Nanobody variants against a DUF2249 protein

The target was a DUF2249 domain-containing protein from Betaproteobacteria.

Target sequence: MADTPVPRIIDARELAPPEPMELTLEALDTLPRGEELQLWLLREPFPLYNILKNNGFAHRVEYCDDGRFIVHIRHAGA

Starting nanobody: ELQLVESGGGLVQAGGSLTVSCAASGRTLSTYGSAWSRQAPGKERELVAGILRSGRTYYADTVKGRFTISRDNAKNTLYLQMNSLKPEDTAMYYCAASKDDFYIEDEDDAYWGQGTQVTVSG

Modelled complex:
């Protein structure tokens, strides 16, 4: 039985570019199948969604009342 | 102010290769994330390829393995090498640069050139 995933969180709301994108790409390089990465932003990062699809990741966006956009990322088919 | 001017577009046969260039002036391009986007008539603009300030690259699924983005910092110029071109690649190609890579296609967050036309026949 696979271990229960522990979400990895990148809170990018106060990070300066290019750090948010670099951290996200690095995290995706090491994300185990069955685990989830959360990316916290103040706006939707539309360019990222095409990158995710290209690299075999699925995502969904959570729209929080506190103004966060949380992009939940996992390997597609995991 | 950063200014971007694309060139190198033209007519090419399917299966051919073409390089488009984006010359930057006014500011140092390497302090921005940069990208190529394209728009065909009647279609939405799509991100084709990007390069972060760090040099890390990323590509749209439709061009991966065929297109290569690069930046020559000494010439302050962004390039897109396009190989194995298909008629579906026909579009106006735009250079973009932004301090925030997540929003490089947002008009309020990015500098854009006027575009260069690439037409793939056959």
């Amino acid at each position: 039985m696979a271990d229960t995933p522990v979400p990895r969180i990148i809170d990018a709301r106060e990070l300066a570019p290019p750090e948010p994108m670099e951290l996200t790409l690095e995290a995706l390089d090491t994300l185990p199948r069955g685990e989830e990465l959360q990316l916290w932003l103040l706006r939707e990062p539309f360019p990222l969604y095409n990158i995710l699809k290209n690299n075999g990741f699925a995502h969904r966006v959570e729209y929080c009342d506190d103004g966060r956009f949380i992009v939940h990322i996992r390997h597609a088919g995991a | 102010e950063l200014q971007l001017v694309e060139s190198g577009g033209g007519l090419v046969q399917a299966g051919g290769s073409l390089t488009v260039s984006c010359a930057a002036s006014g500011r140092t391009l390497s302090t921005y994330g940069s990208a190529w986007s394209r728009q065909a008539p009647g279609k939405e603009r799509e991100l084709v390829a990007g390069i972060l300030r760090s040099g890390r690259t990323y590509y749209a699924d439709t061009v991966k393995g065929r297109f290569t983005i690069s930046r020559d910092n000494a010439k302050n110029t962004l390039y897109l090498q396009m190989n194995s071109l298909k008629p579906e690649d026909t579009a106006m190609y735009y250079c973009a640069a932004s301090k925030d890579d997540f929003y490089i296609e947002d008009e309020d967050d990015a500098y854009w050139g006027q575009g260069t036309q690439v037409t793939v026949s056959g």

All structures and outcomes were computed rather than measured, each effect reflecting how a prediction model scored the interface.

The first variant changed the starting binder with R56H in CDR2 and Y103I in CDR3. R56 had touched target L25 and formed a salt bridge with D29, while Y103 lay against target R43 and P45 and hydrogen-bonded to the R43 backbone. The variant was far inferior by the score, so the start remained the parent. The model could not place it reliably, and neither mutation could be singled out.

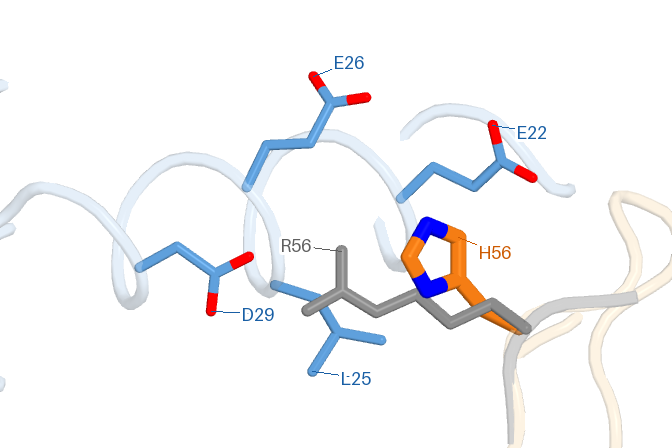
R56H overlaid on the parent's pose near target E22, L25, E26 and D29, with the old side chain gray, the new one orange and target residues blue. Only one of the repeated predictions is pictured each time, with dashes for its possible hydrogen bonds; the description keeps to bonds found in a majority of the models.

The next variant paired R56I, at the arginine bridging to target D29, with F102L in CDR3. F102 had sat among target P20, M21, L39, L41, P45 and L48. The pair was predicted to stabilize the complex and became the parent. I56 kept L25 without the salt bridge, and L102 kept M21, L41, P45 and L48. Binder Y58 also reached target N50 and N54, and binder D100 paired with target R43. Aliphatic side chains probably suited these nonpolar surfaces, though either mutation could have supplied the gain.

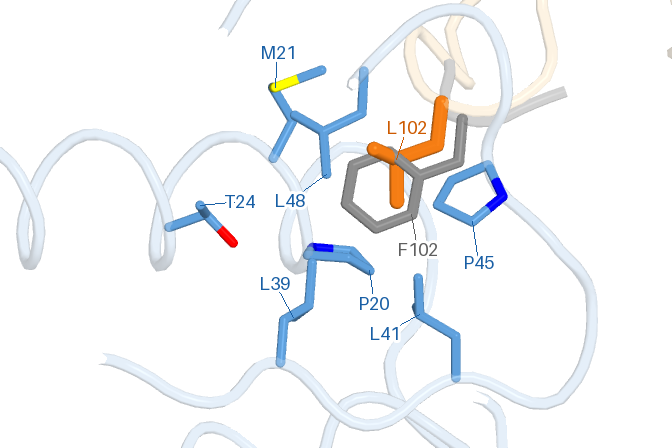
F102L among target P20, M21, T24, L39, L41, P45 and L48.

D101E lengthened an acidic CDR3 residue that rested on target M21. It was expected to enhance affinity greatly and was carried forward. E101 still touched M21, and binder E105 now met target P47. The extra methylene may have fitted better against methionine while letting the charge reach water.

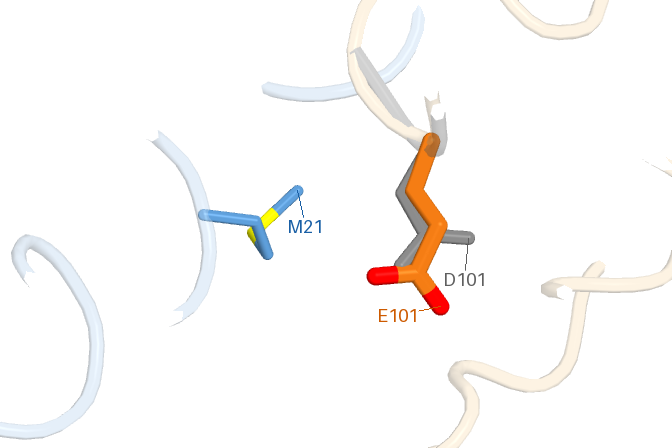
D101E beside target M21.

S98L replaced a CDR3 serine that had no lasting contact with the target. This variant was superior by the score and became the parent. L98 made no lasting contact either. Binder Y58 shifted from target N54 to P47, while binder D100 and Y103 lost their salt bridge and hydrogen bond, respectively, to target R43. These changes did not explain the gain, though an effect on loop shape was possible.

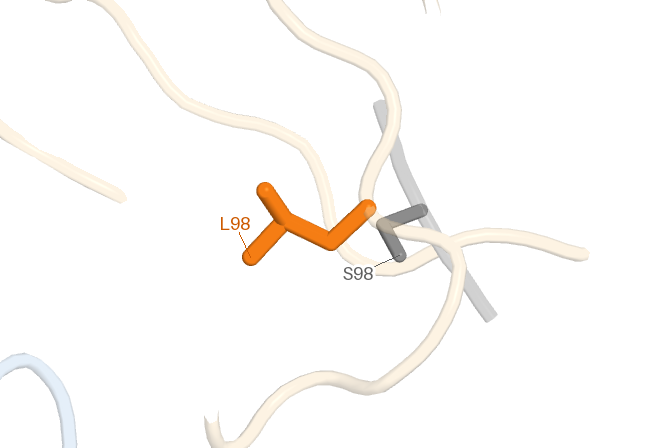
S98L, with no target residue near enough to draw.

Y103S removed the CDR3 ring lying across target R43, E44 and P45. By the model, the variant was much less likely to bind, and it was dropped. S103 hydrogen-bonded to R43, and binder E105 gained a salt bridge to the same arginine. The new polar bonds apparently could not replace the ring's broad cover of this target loop.

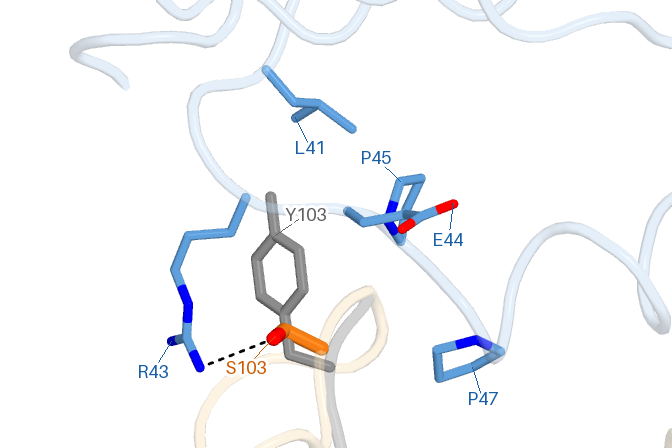
Y103S near target L41, R43, E44, P45 and P47.

Y58K put lysine in CDR2 where tyrosine had leaned on the helical target residues P47, N50 and I51. The model predicted a strongly destabilized complex, and the parent stayed. K58 kept N50 and I51 and hydrogen-bonded to the P47 backbone, but binder L47 left target P47 and binder Y59 lost its bond to target N54. A flexible, charged chain probably supported this patch less well than a flat ring.

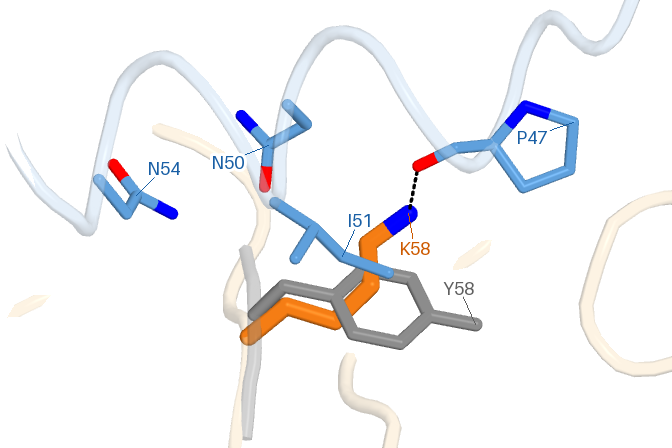
Y58K near target P47, N50, I51 and N54.

E101F and L102Y introduced adjacent aromatic residues into CDR3. Both old residues had touched target M21, with L102 also meeting L41, P45 and L48. The variant was far inferior by the score and was set aside. No dependable binding geometry emerged. Crowding or burial of the tyrosine hydroxyl were plausible causes, but the two mutations were not tested separately.

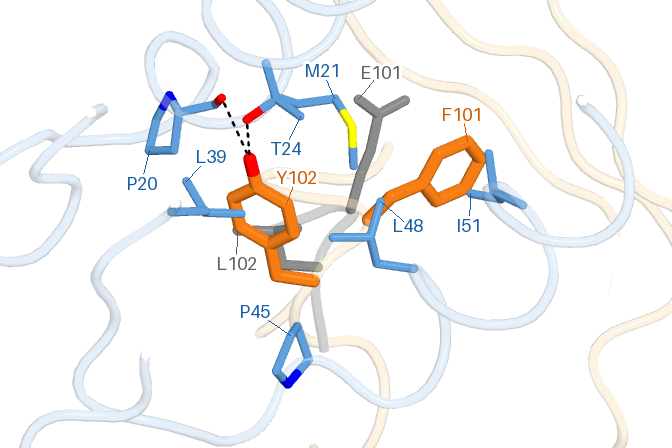
L102Y and E101F with target P20, M21, T24, L39, P45, L48 and I51.

S54V altered a CDR2 serine that only grazed target L25. Predicted affinity was essentially unchanged, and the parent was retained. Valine merely brushed L25 too, suggesting that this side chain contributed little.

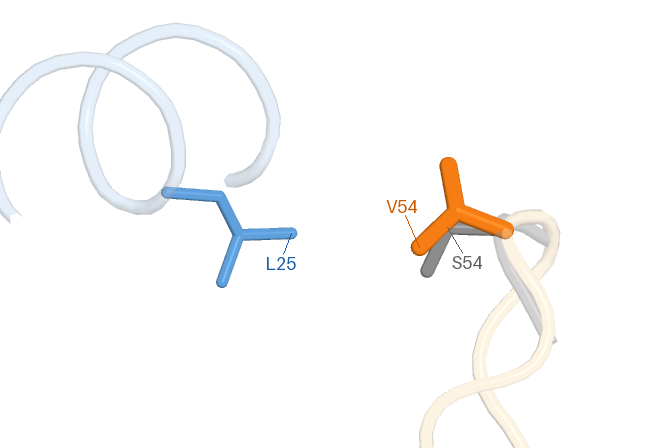
S54V beside target L25.

D100K reversed the charge of a CDR3 residue resting against target P17. It was expected to reduce affinity sharply and was not kept. K100 only skimmed target E19, to which the binder's E101 backbone now hydrogen-bonded. Binder R53, I56 and L102 lost target P18, L25 and L41, respectively. Such scattered losses suggested that the binder had shifted on the target.

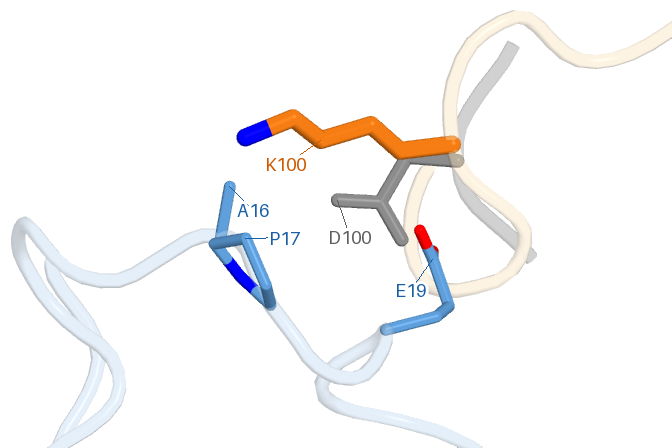
D100K near target A16, P17 and E19.

Y59A trimmed a CDR2 residue whose backbone hydrogen-bonded to target N54. The variant was about level with the parent by the score and did not replace it. A59 made only faint contact with target N50 and N54. The ring was probably dispensable because the original contact had come from the main chain.

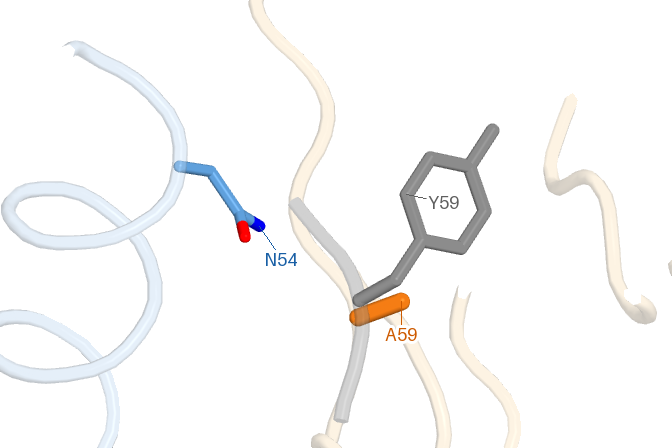
Y59A beside target N54.

D109G removed a CDR3 carboxylate that formed a salt bridge with target R43. It was predicted to destabilize the complex greatly, so aspartate stayed. Glycine made no persistent contact. Binder Y103 regained its bond to the R43 backbone, but binder L47, R53 and E105 lost their respective interactions with target P47, E22 and F46. Both the missing charge and a looser loop may have mattered.

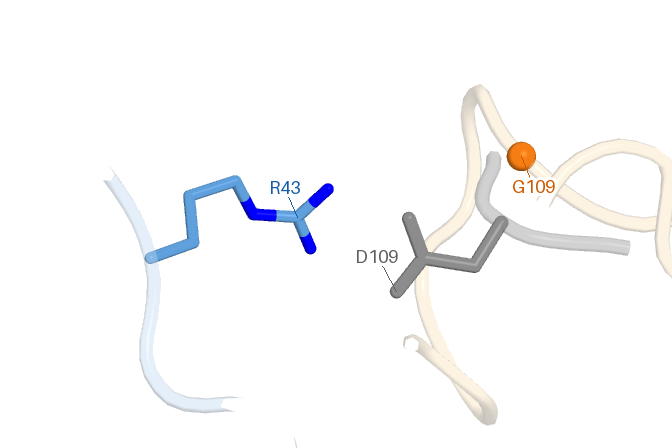
D109G beside target R43.

D100I placed a branched, nonpolar side chain where aspartate met target P17. The model rated binding much less likely, and the parent stood. I100 had no steady partner, and binder I56 and L102 again lost target L25 and L41. Because a neutral residue also failed, losing aspartate seemed more important than adding positive charge.

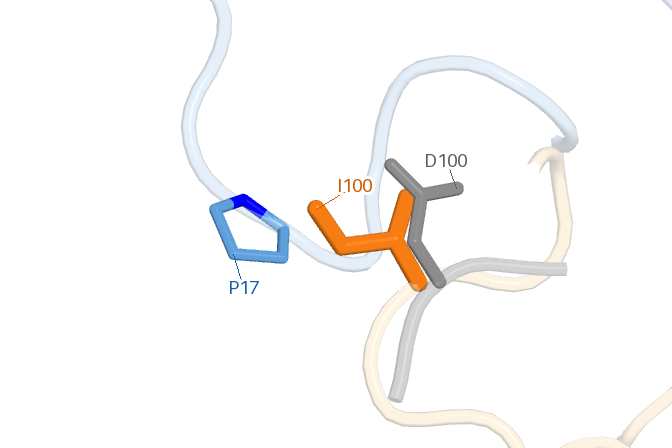
D100I beside target P17.

Y59R and E105V came together. Y59 had bonded through its backbone to target N54, and E105 in CDR3 had lain against target F46. Far inferior by the score, the pair was discarded. Both contacts survived, leaving the loss unexplained. The earlier tolerance of alanine at 59 cast suspicion on E105V, but arginine could have carried its own cost.

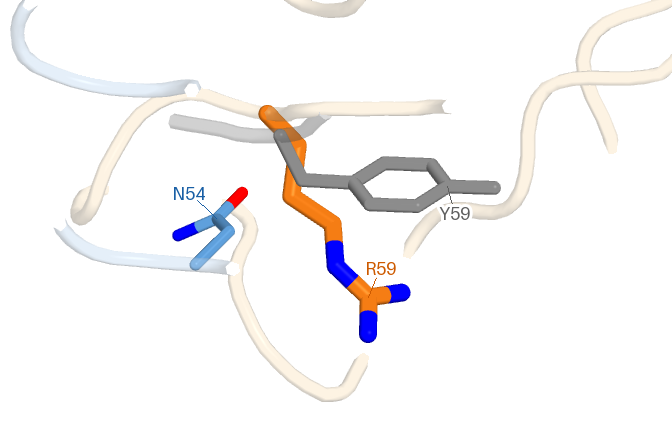
Y59R beside target N54.

D100V substituted valine for the aspartate against target P17. A large reduction in affinity was predicted, and the mutation was not adopted. V100 touched target L15 instead, and binder R53, I56 and L102 lost the same contacts as with lysine. Binder E101 gained a backbone hydrogen bond to target E19, but its charge lay close to target E19 and E22, probably adding repulsion.

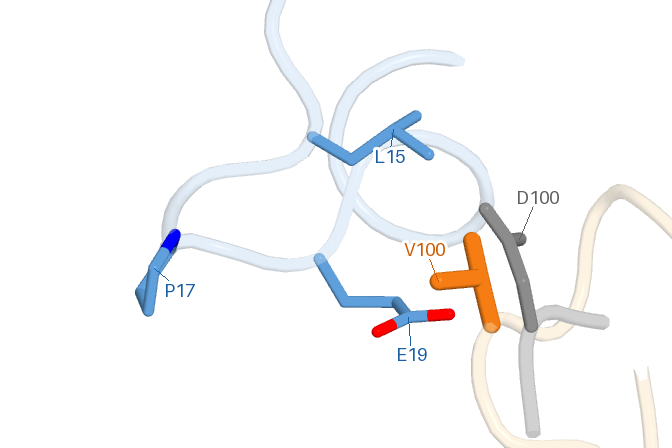
D100V near target L15, P17 and E19.

L52S shrank a CDR2 leucine touching target M21 and I51, while Y103W enlarged the ring over target R43, E44 and P45. This combination was far less likely to bind, by the model, and was rejected. Its placement was too uncertain to assign contacts. Lost nonpolar packing, an oversized ring or both could have been responsible.

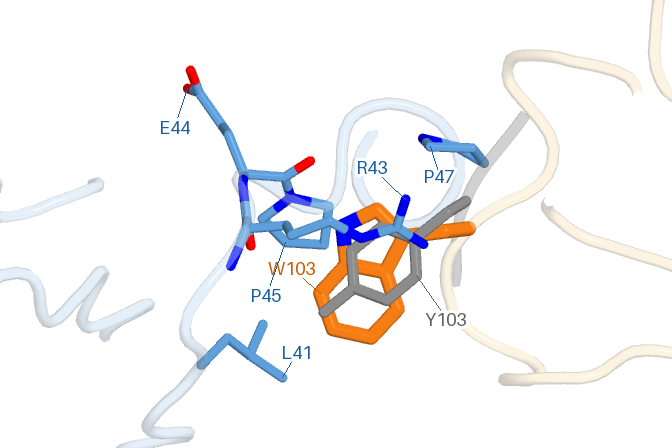
Y103W with target L41, R43, E44, P45 and P47.

D100W and L102M changed the aspartate on target P17 and the leucine among target M21, L41, P45 and L48. The variant was far inferior by the score, leaving the parent in place. W100 spread over target A16, P17 and P20, M102 exchanged target L41 for P20, and binder I56 lost target L25. The losses echoed the other D100 replacements, suggesting a shared cause, although methionine's part was not isolated.

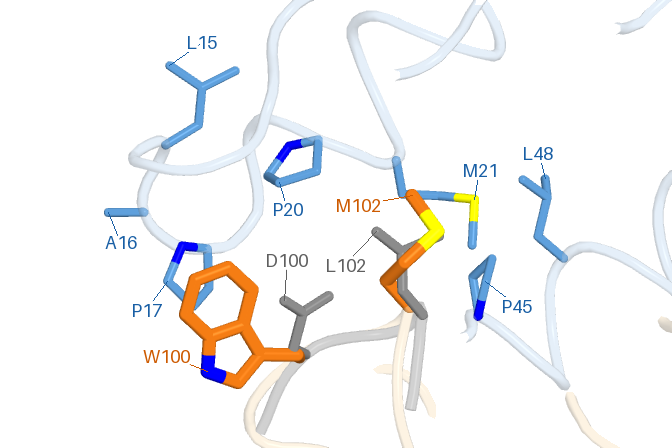
L102M and D100W near target L15, A16, P17, P20, M21, P45 and L48.

The best design overall carried R56I, S98L, D101E and F102L, and was far superior to the start by the score, with a confidently predicted interface.

Final nanobody: ELQLVESGGGLVQAGGSLTVSCAASGRTLSTYGSAWSRQAPGKERELVAGILRSGITYYADTVKGRFTISRDNAKNTLYLQMNSLKPEDTAMYYCAALKDELYIEDEDDAYWGQGTQVTVSG

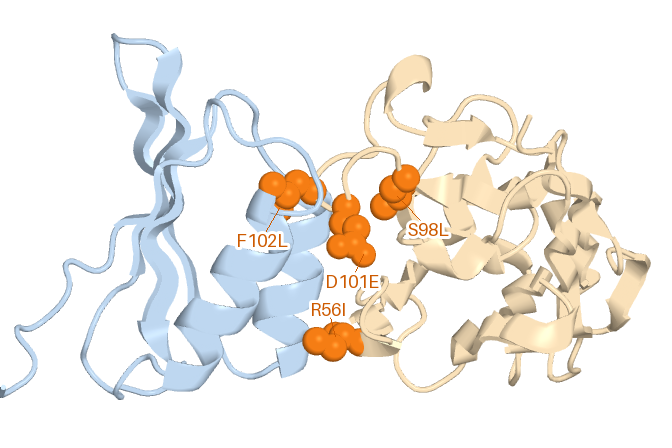
The final complex, with the target pale blue, the binder pale orange and side chains that differ from the start as orange spheres.

The predictions favored a binder whose CDR3 set leucine at 102 into the target's nonpolar patch of M21, L41, P45 and L48, with glutamate at 101 against M21 and tyrosine at 103 across R43 to P45. They also favored aspartate at 100 beside target P17, and aspartate at 109, which joined binder D106 in pairing with target R43. Leucine at 98 helped without steady contact. In CDR2, the preferred design held tyrosine at 58 against target P47, N50 and I51, with aliphatic residues at 52 and 56, though those two positions were never changed alone. Position 54 tolerated valine, and 59 tolerated alanine.

By the model, the changes to avoid were replacing D100 with a basic or nonpolar residue, removing the acid at 109, and trading the ring at 58 or 103 for a charged or small polar side chain, even one that made a new hydrogen bond. Added aromatic bulk at 100 to 103 was also disfavored in every combination tried.